Designing a Nanobody Against the Toxin RelE

A phenylalanine on a strand of the toxin RelE is the only aromatic residue in the site considered here. The rest of the site is mostly helical, mixing aliphatic side chains with polar and charged ones.

Target sequence: MDYKIKFLKNVTEKDLPSLPIKIESRVNKAIQERLTVDPVNLGEPLYHSFKGFRRLRVGDYRIMYCADTTKHEVTIVTIGHRDTIYEKALKVLKNHVFQ

Starting nanobody: EVQLVESGGGLVQPGGSLTLSCAASGSIYVINIMAWYRQAPGKKRELVAGIKRAGGTIYMDSVKGRFTISRDNAKNSVYLQMNSLRAEDTAVYYCAANIVDREGVFGEYWGQGTLVTVSS

Computed backbone of the complex, before any changes:
């Protein structure tokens, strides 16, 4: 019923620490309240290079994630400003998915 | 198995001071934001102060200049120094934290609360 939330290490070690505290708080709340409940319907699917991933908007920031509906798990891939999120995501996916 | 435990509440006169403490224990990889909330009878719980791992802080307007949040990352602990206390500060104070455990699982954790009473 509720989804377990897993963070990739770059989210914990780089993305969240880099956010202003008010934004980090809003992001944490969105993850806790929305992605634990309905990650498939509350975020937007992504396509092309990011097929299989989804995006949740929090102001000018984006949470990129994937949901495993069988395991009831959400993996947070990266968090960043709308202008830079896709460049960040490509770097993250290059380092993790290809391994 | 992650647990937050508050201490330091009590009865204090207006104008007095009190220090609240909260320690986190359990299978912790990292603690992100730590914060103090409070709830007075019949009112909604409200954020009092928050602190990032690296020290950035936020305060509600009515406590700025009177309350100071700090943290000791080595002890997984957060503190709230409350000075110039007023009757309006009377509430149950709760410690909260956003924690990633050693399996990478993110969660929000709360203590049971500690009562602060400011009374003549």
């Amino acid at each position: 019923m509720d989804y377990k939330i897993k963070f990739l290490k770059n989210v914990t070690e780089k993305d969240l620490p880099s956010l202003p505290i008010k934004i980090e708080s809003r992001v944490n709340k969105a993850i806790q309240e929305r992605l634990t409940v309905d990650p498939v319907n509350l975020g937007e699917p992504l396509y092309h290079s990011f097929k299989g991933f989804r995006r949740l908007r929090v102001g000018d920031y984006r949470i990129m994630y994937c949901a495993d509906t069988t395991k009831h798990e959400v993996t947070i891939v990266t968090i960043g400003h709308r202008d830079t999120i896709y460049e960040k995501a490509l770097k993250v996916l290059k380092n993790h998915v290809f391994q | 198995e992650v647990q937050l435990v508050e201490s330091g509440g009590g009865l204090v006169q207006p104008g007095g001071s009190l220090t609240l403490s909260c320690a986190a224990s359990g299978s912790i990889y990292v603690i992100n934001i730590m914060a103090w909330y409070r709830q007075a009878p019949g009112k909604k719980r409200e954020l009092v102060a928050g602190i990032k791992r690296a020290g950035g802080t936020i305060y509600m307007d009515s406590v700025k200049g009177r309350f100071t949040i700090s943290r000791d990352n080595a002890k997984n602990s957060v503190y709230l120094q409350m000075n110039s206390l007023r009757a309006e500060d009377t509430a149950v104070y709760y410690c909260a934290a956003n924690i990633v455990d050693r399996e990478g699982v993110f969660g929000e954790y709360w203590g049971q609360g500690t009562l602060v009473t400011v009374s003549s």

The binder's CDR3 loop lies along the target strand from Lys4 to Phe7, while CDR1 and CDR2 mainly meet the helices. All mutations are in the binder, and numbering runs sequentially along each chain, not by an antibody scheme. Every structure and change in binding is a computed prediction, unconfirmed by measurement.

Design 1. Computed for serine in place of Phe106, in CDR3: much weaker binding to the target. The phenylalanine rests against target Ile5, Phe7, Asn28 and Ile31, and its backbone hydrogen-bonds to that of Ile5. The serine variant yields no reliable model of the complex. A small polar group probably cannot fill this largely hydrophobic space between strand and helix. The starting nanobody remains the current lead.

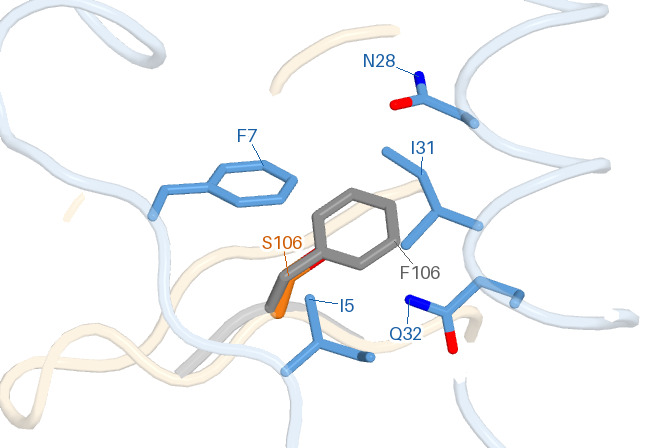
Serine (new, orange) in place of Phe106 (old, gray), with target Ile5, Phe7, Asn28, Ile31 and Gln32 in blue. Here and below, any dashes link polar atoms that lie close in one sampled model; a bond that most other predictions lack is treated as absent in the text.

Design 2. With leucine in place of Phe106, predicted binding falls steeply, and again the binder cannot be placed with confidence. Leucine is hydrophobic, so that property alone appears insufficient. The size and flat face of the ring may be what suit the surface around target Phe7. Phe106 stays.

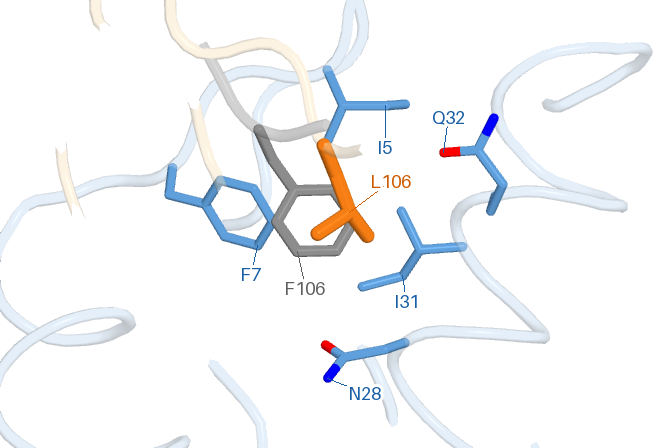
Leucine in place of Phe106, with target Ile5, Phe7, Asn28 and Ile31.

Design 3. The predicted verdict on asparagine in place of Lys52, in CDR2, is improved binding. Lysine forms a salt bridge with target Glu24 and hydrogen-bonds to the target backbone at Pro17 and Leu19. Asparagine exchanges these for a hydrogen bond to Glu24 and keeps the contact with target Ile21. Elsewhere, binder Tyr29 now presses against target Glu13, and binder Arg53 hydrogen-bonds to the backbone of target Thr12. The shorter side chain may let its neighbors settle closer. This design becomes the current lead.

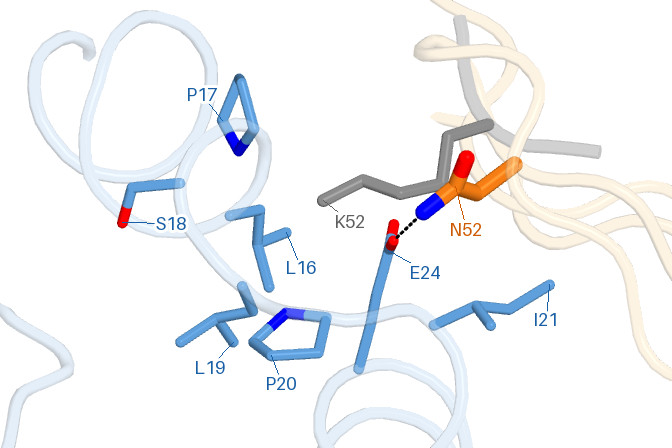
Asparagine in place of Lys52, with target Pro17, Leu19, Ile21 and Glu24.

Design 4. The variant with serine in place of Asn98, in CDR3, shows essentially no change in computed affinity. Asparagine both hydrogen-bonds to target Asn28 and lies against it, whereas serine keeps only the bond. The polar interaction therefore seems to be the useful part, and a smaller side chain can supply it. The current lead retains Asn98.

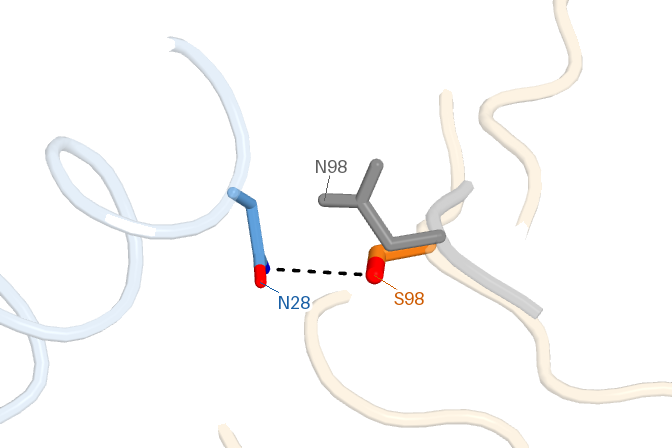
Serine in place of Asn98, with target Asn28.

Design 5. Leucine in place of Asn32, in CDR1, is predicted to be strongly affinity-enhancing. Asparagine only grazes target Phe7, Leu16, Glu24 and Asn28, while leucine sits against Leu16. Binder Arg53 gains contact with target Pro17, and binder Phe106 with target Gln32, although binder Tyr29 loses its packing against target Glu13. A nonpolar side chain plausibly suits this spot better than an amide, which must shed water for little return. The current lead now carries Leu32 and Asn52.

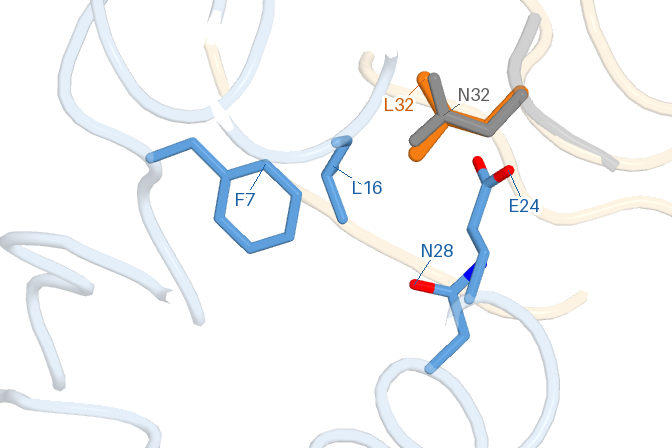
Leucine in place of Asn32, with target Phe7, Leu16, Glu24 and Asn28.

Design 6. Modeling suggests that methionine in place of Leu32, serine in place of Ile33 and isoleucine in place of Thr57 together loosen binding greatly. In the current lead, Leu32 meets target Leu16, its CDR1 neighbor Ile33 lies across target Glu24 and Ser25, and Thr57 in CDR2 just brushes target Ile21. No dependable structure emerges for the variant. Lost CDR1 packing is a possible cause, but the three effects cannot be separated. None of the mutations is kept.

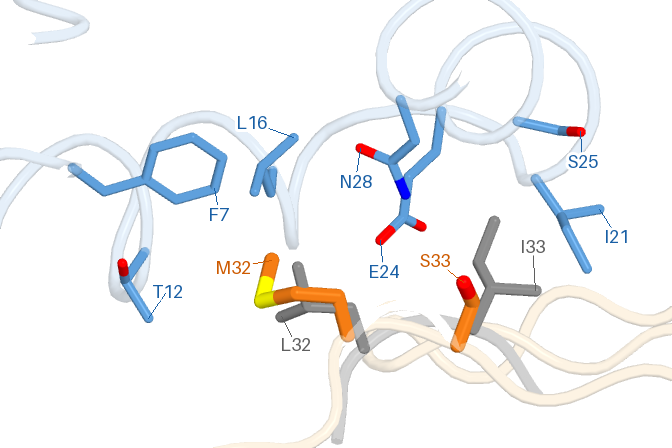
Methionine in place of Leu32 and serine in place of Ile33, laid onto the earlier design's pose, with target Leu16, Glu24 and Ser25.

Design 7. Computed for lysine back in place of Asn52: about the same binding as the current lead. Lysine recovers its salt bridge with target Glu24 and its bonds to the target backbone at Pro17 and Leu19. In exchange, binder Leu32 loses its contact with target Leu16, and binder Arg53 loses those with target Thr12 and Pro17. Gains and losses apparently cancel, so the advantage of asparagine in design 3 seems to depend on context. Asn52 is retained.

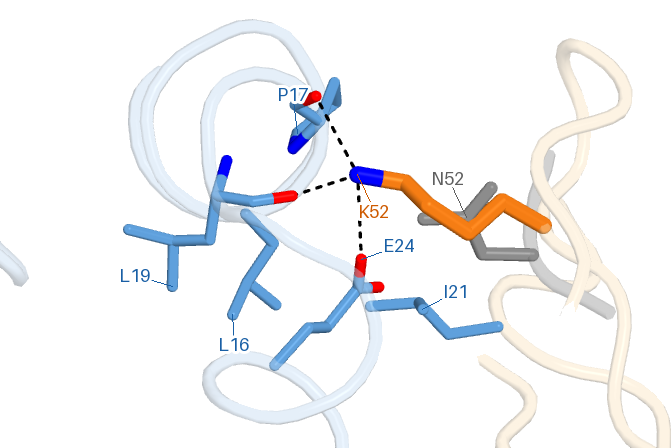
Lysine in place of Asn52, with target Leu16, Pro17, Leu19, Ile21 and Glu24.

Design 8. With threonine in place of Leu32, valine in place of Ile51 and leucine in place of Asn52, predicted binding drops sharply. No trustworthy complex is obtained. Threonine may fall short of target Leu16, and leucine cannot reproduce the side-chain hydrogen bond to target Glu24. Ile51, in CDR2, has only marginal contact with target Ile21 to lose. The combination does not show which mutation matters, and the current lead stands.

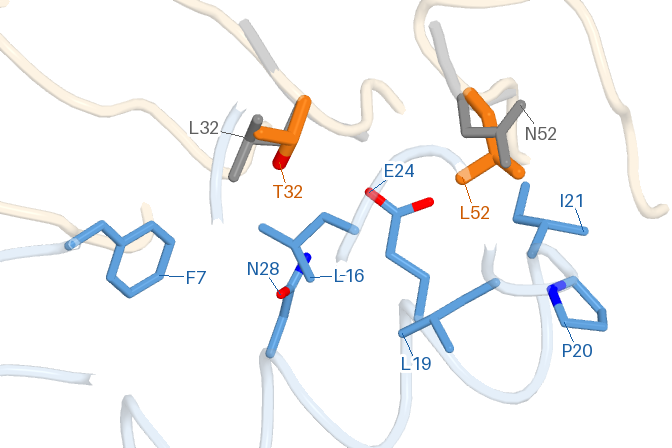
Leucine in place of Asn52 and threonine in place of Leu32, laid onto the earlier design's pose, with target Leu16, Ile21 and Glu24.

Design 9. The predicted verdict on leucine in place of Asn52, alone, is greatly worsened binding, with no well-defined bound structure. Leucine is close to asparagine in shape and could in principle still lean on target Ile21, but it offers target Glu24 no hydrogen bond. Covering a carboxylate without giving it a partner is probably costly. This mutation could by itself account for design 8, and it is discarded.

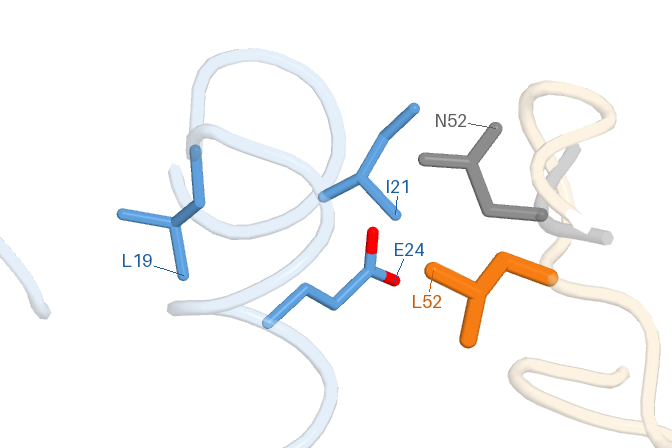
Leucine in place of Asn52, with target Leu19, Ile21 and Glu24.

Design 10. The variant with tryptophan in place of Tyr29, arginine in place of Asn52 and isoleucine in place of Val105 shows a large loss in computed affinity. In the current lead, Tyr29 in CDR1 touches target Thr12 and hydrogen-bonds to target Glu13, while Val105 in CDR3 lies against target Lys4 and Lys6. Arginine could in principle pair with target Glu24, but all three replacements add bulk and may crowd the interface. Without a reliable model of the variant, the cause remains open. The current lead is unchanged.

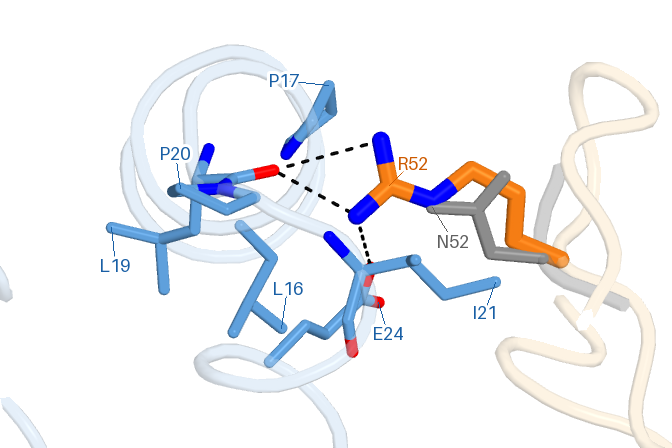
Arginine in place of Asn52, with target Pro17, Leu19, Ile21 and Glu24.

Design 11. The combination of phenylalanine in place of Leu32, tyrosine in place of Asn52 and isoleucine in place of Phe106 is predicted to be severely affinity-lowering. The binder's placement becomes uncertain. Rings now occupy the positions that faced target Leu16 and Glu24, while the ring beside target Phe7 is gone. The result agrees with designs 1 and 2, although the other two mutations may contribute. All three are dropped.

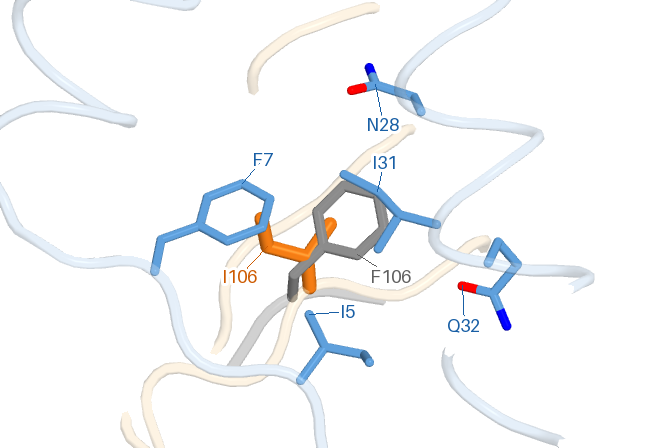
Isoleucine in place of Phe106, laid onto the earlier design's pose, with target Ile5, Phe7, Asn28 and Ile31.

Design 12. The modeled complex suggests that tryptophan in place of Ile58, in CDR2, greatly loosens binding. Both side chains rest on target Ile21 and Lys22. Binder Arg53 leaves target Pro17 and forms a salt bridge with target Glu13, and the backbone of binder Glu103 gains a hydrogen bond to target Lys6. These contacts do not explain so large a loss, though the bulky indole may disturb how the loop sits. Ile58 stays.

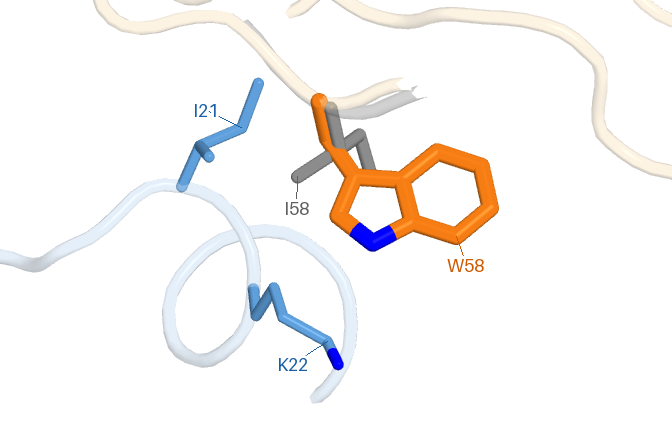
Tryptophan in place of Ile58, with target Ile21 and Lys22.

Design 13. Computed for methionine in place of Arg53, in CDR2: weaker binding to the target. Arginine hydrogen-bonds to the backbone of target Thr12 and lies against target Pro17. Methionine is also long and flexible, but its side chain donates no hydrogen bond and scarcely reaches Pro17. The guanidinium group probably anchors the arginine where it can pack. The current lead keeps Arg53.

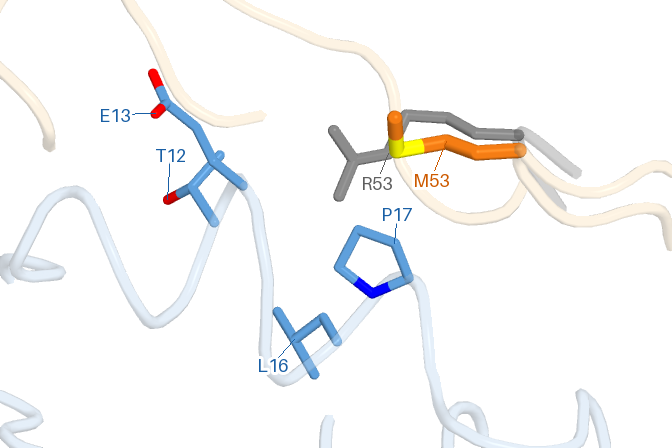
Methionine in place of Arg53, with target Thr12, Glu13, Leu16 and Pro17.

Design 14. With leucine in place of Ile33, valine in place of Gly56 and aspartate in place of Glu108, predicted binding falls far below that of the current lead. Leu33 keeps target Ser25 but trades target Glu24 for Ile21, which Val56 in CDR2 also engages. In CDR3, Asp108 holds on to target Gln32 but lacks the glutamate's salt bridge with target Lys29, presumably because it is shorter. Binder Arg53 and Glu103 change contacts as in design 12, and binder Phe106 loses Gln32. No single mutation can be blamed, and none is carried forward.

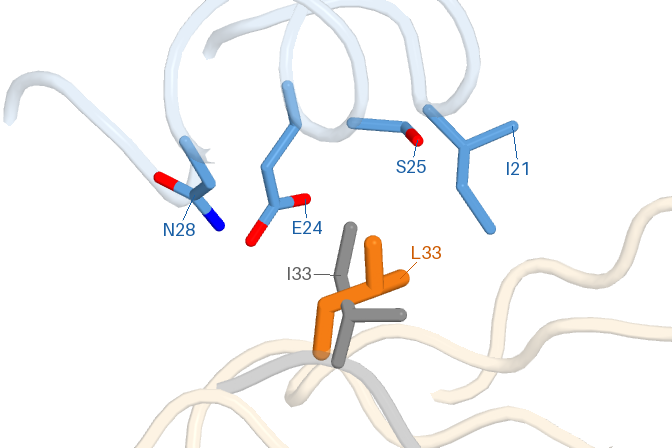
Leucine in place of Ile33, with target Ile21, Glu24, Ser25 and Asn28.

Design 15. The predicted verdict on valine in place of Ile31, asparagine in place of Leu32 and arginine in place of Ile58 is worsened binding. Binder position 31, in CDR1, makes no lasting target contact with either side chain. Asn32 gives up the packing against target Leu16, and Arg58 keeps target Ile21 but loses target Lys22, perhaps through charge repulsion. Binder Arg53 and Glu108 also lose target Pro17 and Lys29, respectively. Design 5 suggests that the reversal at position 32 contributes. The current lead stands.

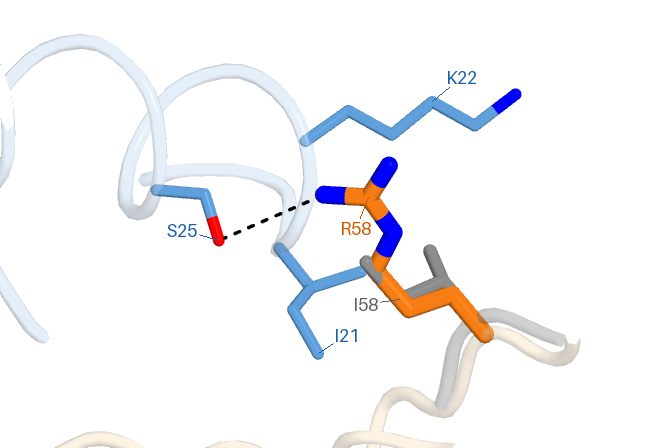
Arginine in place of Ile58, with target Ile21, Lys22 and Ser25.

Design 16. The variant with isoleucine in place of Asn52 shows a large loss in computed affinity and gives no credible complex. Like leucine, isoleucine has no side-chain donor for target Glu24, whereas asparagine and lysine both do. Hydrophobic contact with target Ile21 apparently cannot compensate. Asn52 stays.

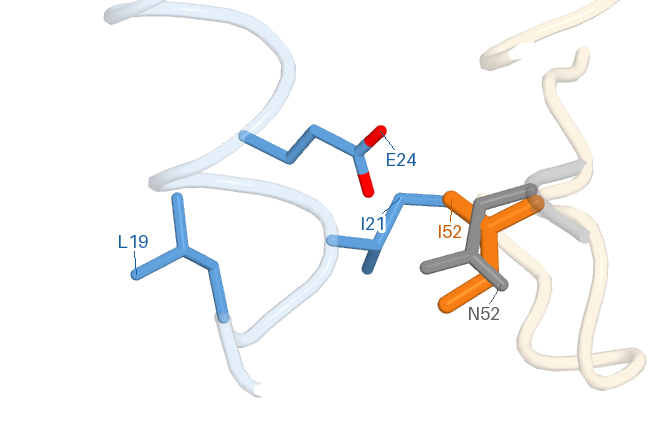
Isoleucine in place of Asn52, with target Leu19, Ile21 and Glu24.

Design 17. The combination of lysine in place of Ala54, leucine in place of Ile58 and histidine in place of Gly104 is predicted to be affinity-enhancing. In CDR2, Lys54 reaches target Pro17, where alanine has no consistent contact, and Leu58 preserves the packing against target Ile21 and Lys22. In CDR3, Gly104 of the current lead only skims the target strand. His104 makes a backbone-to-backbone hydrogen bond with target Phe7, as glycine does in the starting nanobody, perhaps because a less flexible residue steadies the loop. The gain cannot be assigned to any one mutation, and all three are kept.

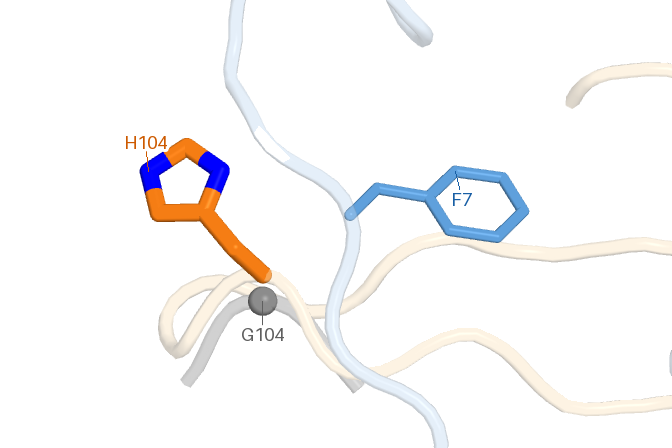
Histidine in place of Gly104, with target Phe7.

Design 17 is the best overall and is predicted to bind far better than the starting nanobody. It differs from the start in carrying Leu32, Asn52, Lys54, Leu58 and His104, and its interface is modeled with confidence.

Final sequence: EVQLVESGGGLVQPGGSLTLSCAASGSIYVILIMAWYRQAPGKKRELVAGINRKGGTLYMDSVKGRFTISRDNAKNSVYLQMNSLRAEDTAVYYCAANIVDREHVFGEYWGQGTLVTVSS

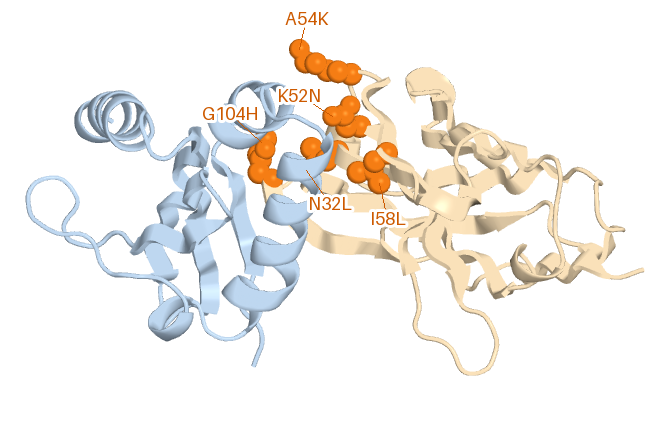
The whole final complex, with the target pale blue, the binder pale orange and the side chains that differ from the start as orange spheres.

Against RelE, the predictions favor a CDR3 that pairs its backbone with the target strand and sets phenylalanine 106 among target Ile5, Phe7, Asn28 and Ile31. They favor leucine at binder position 32, against target Leu16, and a medium aliphatic side chain at 58, over target Ile21 and Lys22. Among the binder's polar positions, they favor asparagine or lysine at 52 to partner target Glu24, arginine at 53 to reach target Thr12 and Pro17, and asparagine or serine at 98 for target Asn28. Binder Tyr29, Ile33 and Glu108, along with the new Lys54 and His104, make contacts worth preserving, though none is tested alone.

The predictions argue against serine or leucine at 106, leucine or isoleucine at 52, methionine at 53 and tryptophan at 58. In general, they favor closely fitted nonpolar side chains on the target's hydrophobic patches, with hydrogen-bonding partners kept for the polar groups between them.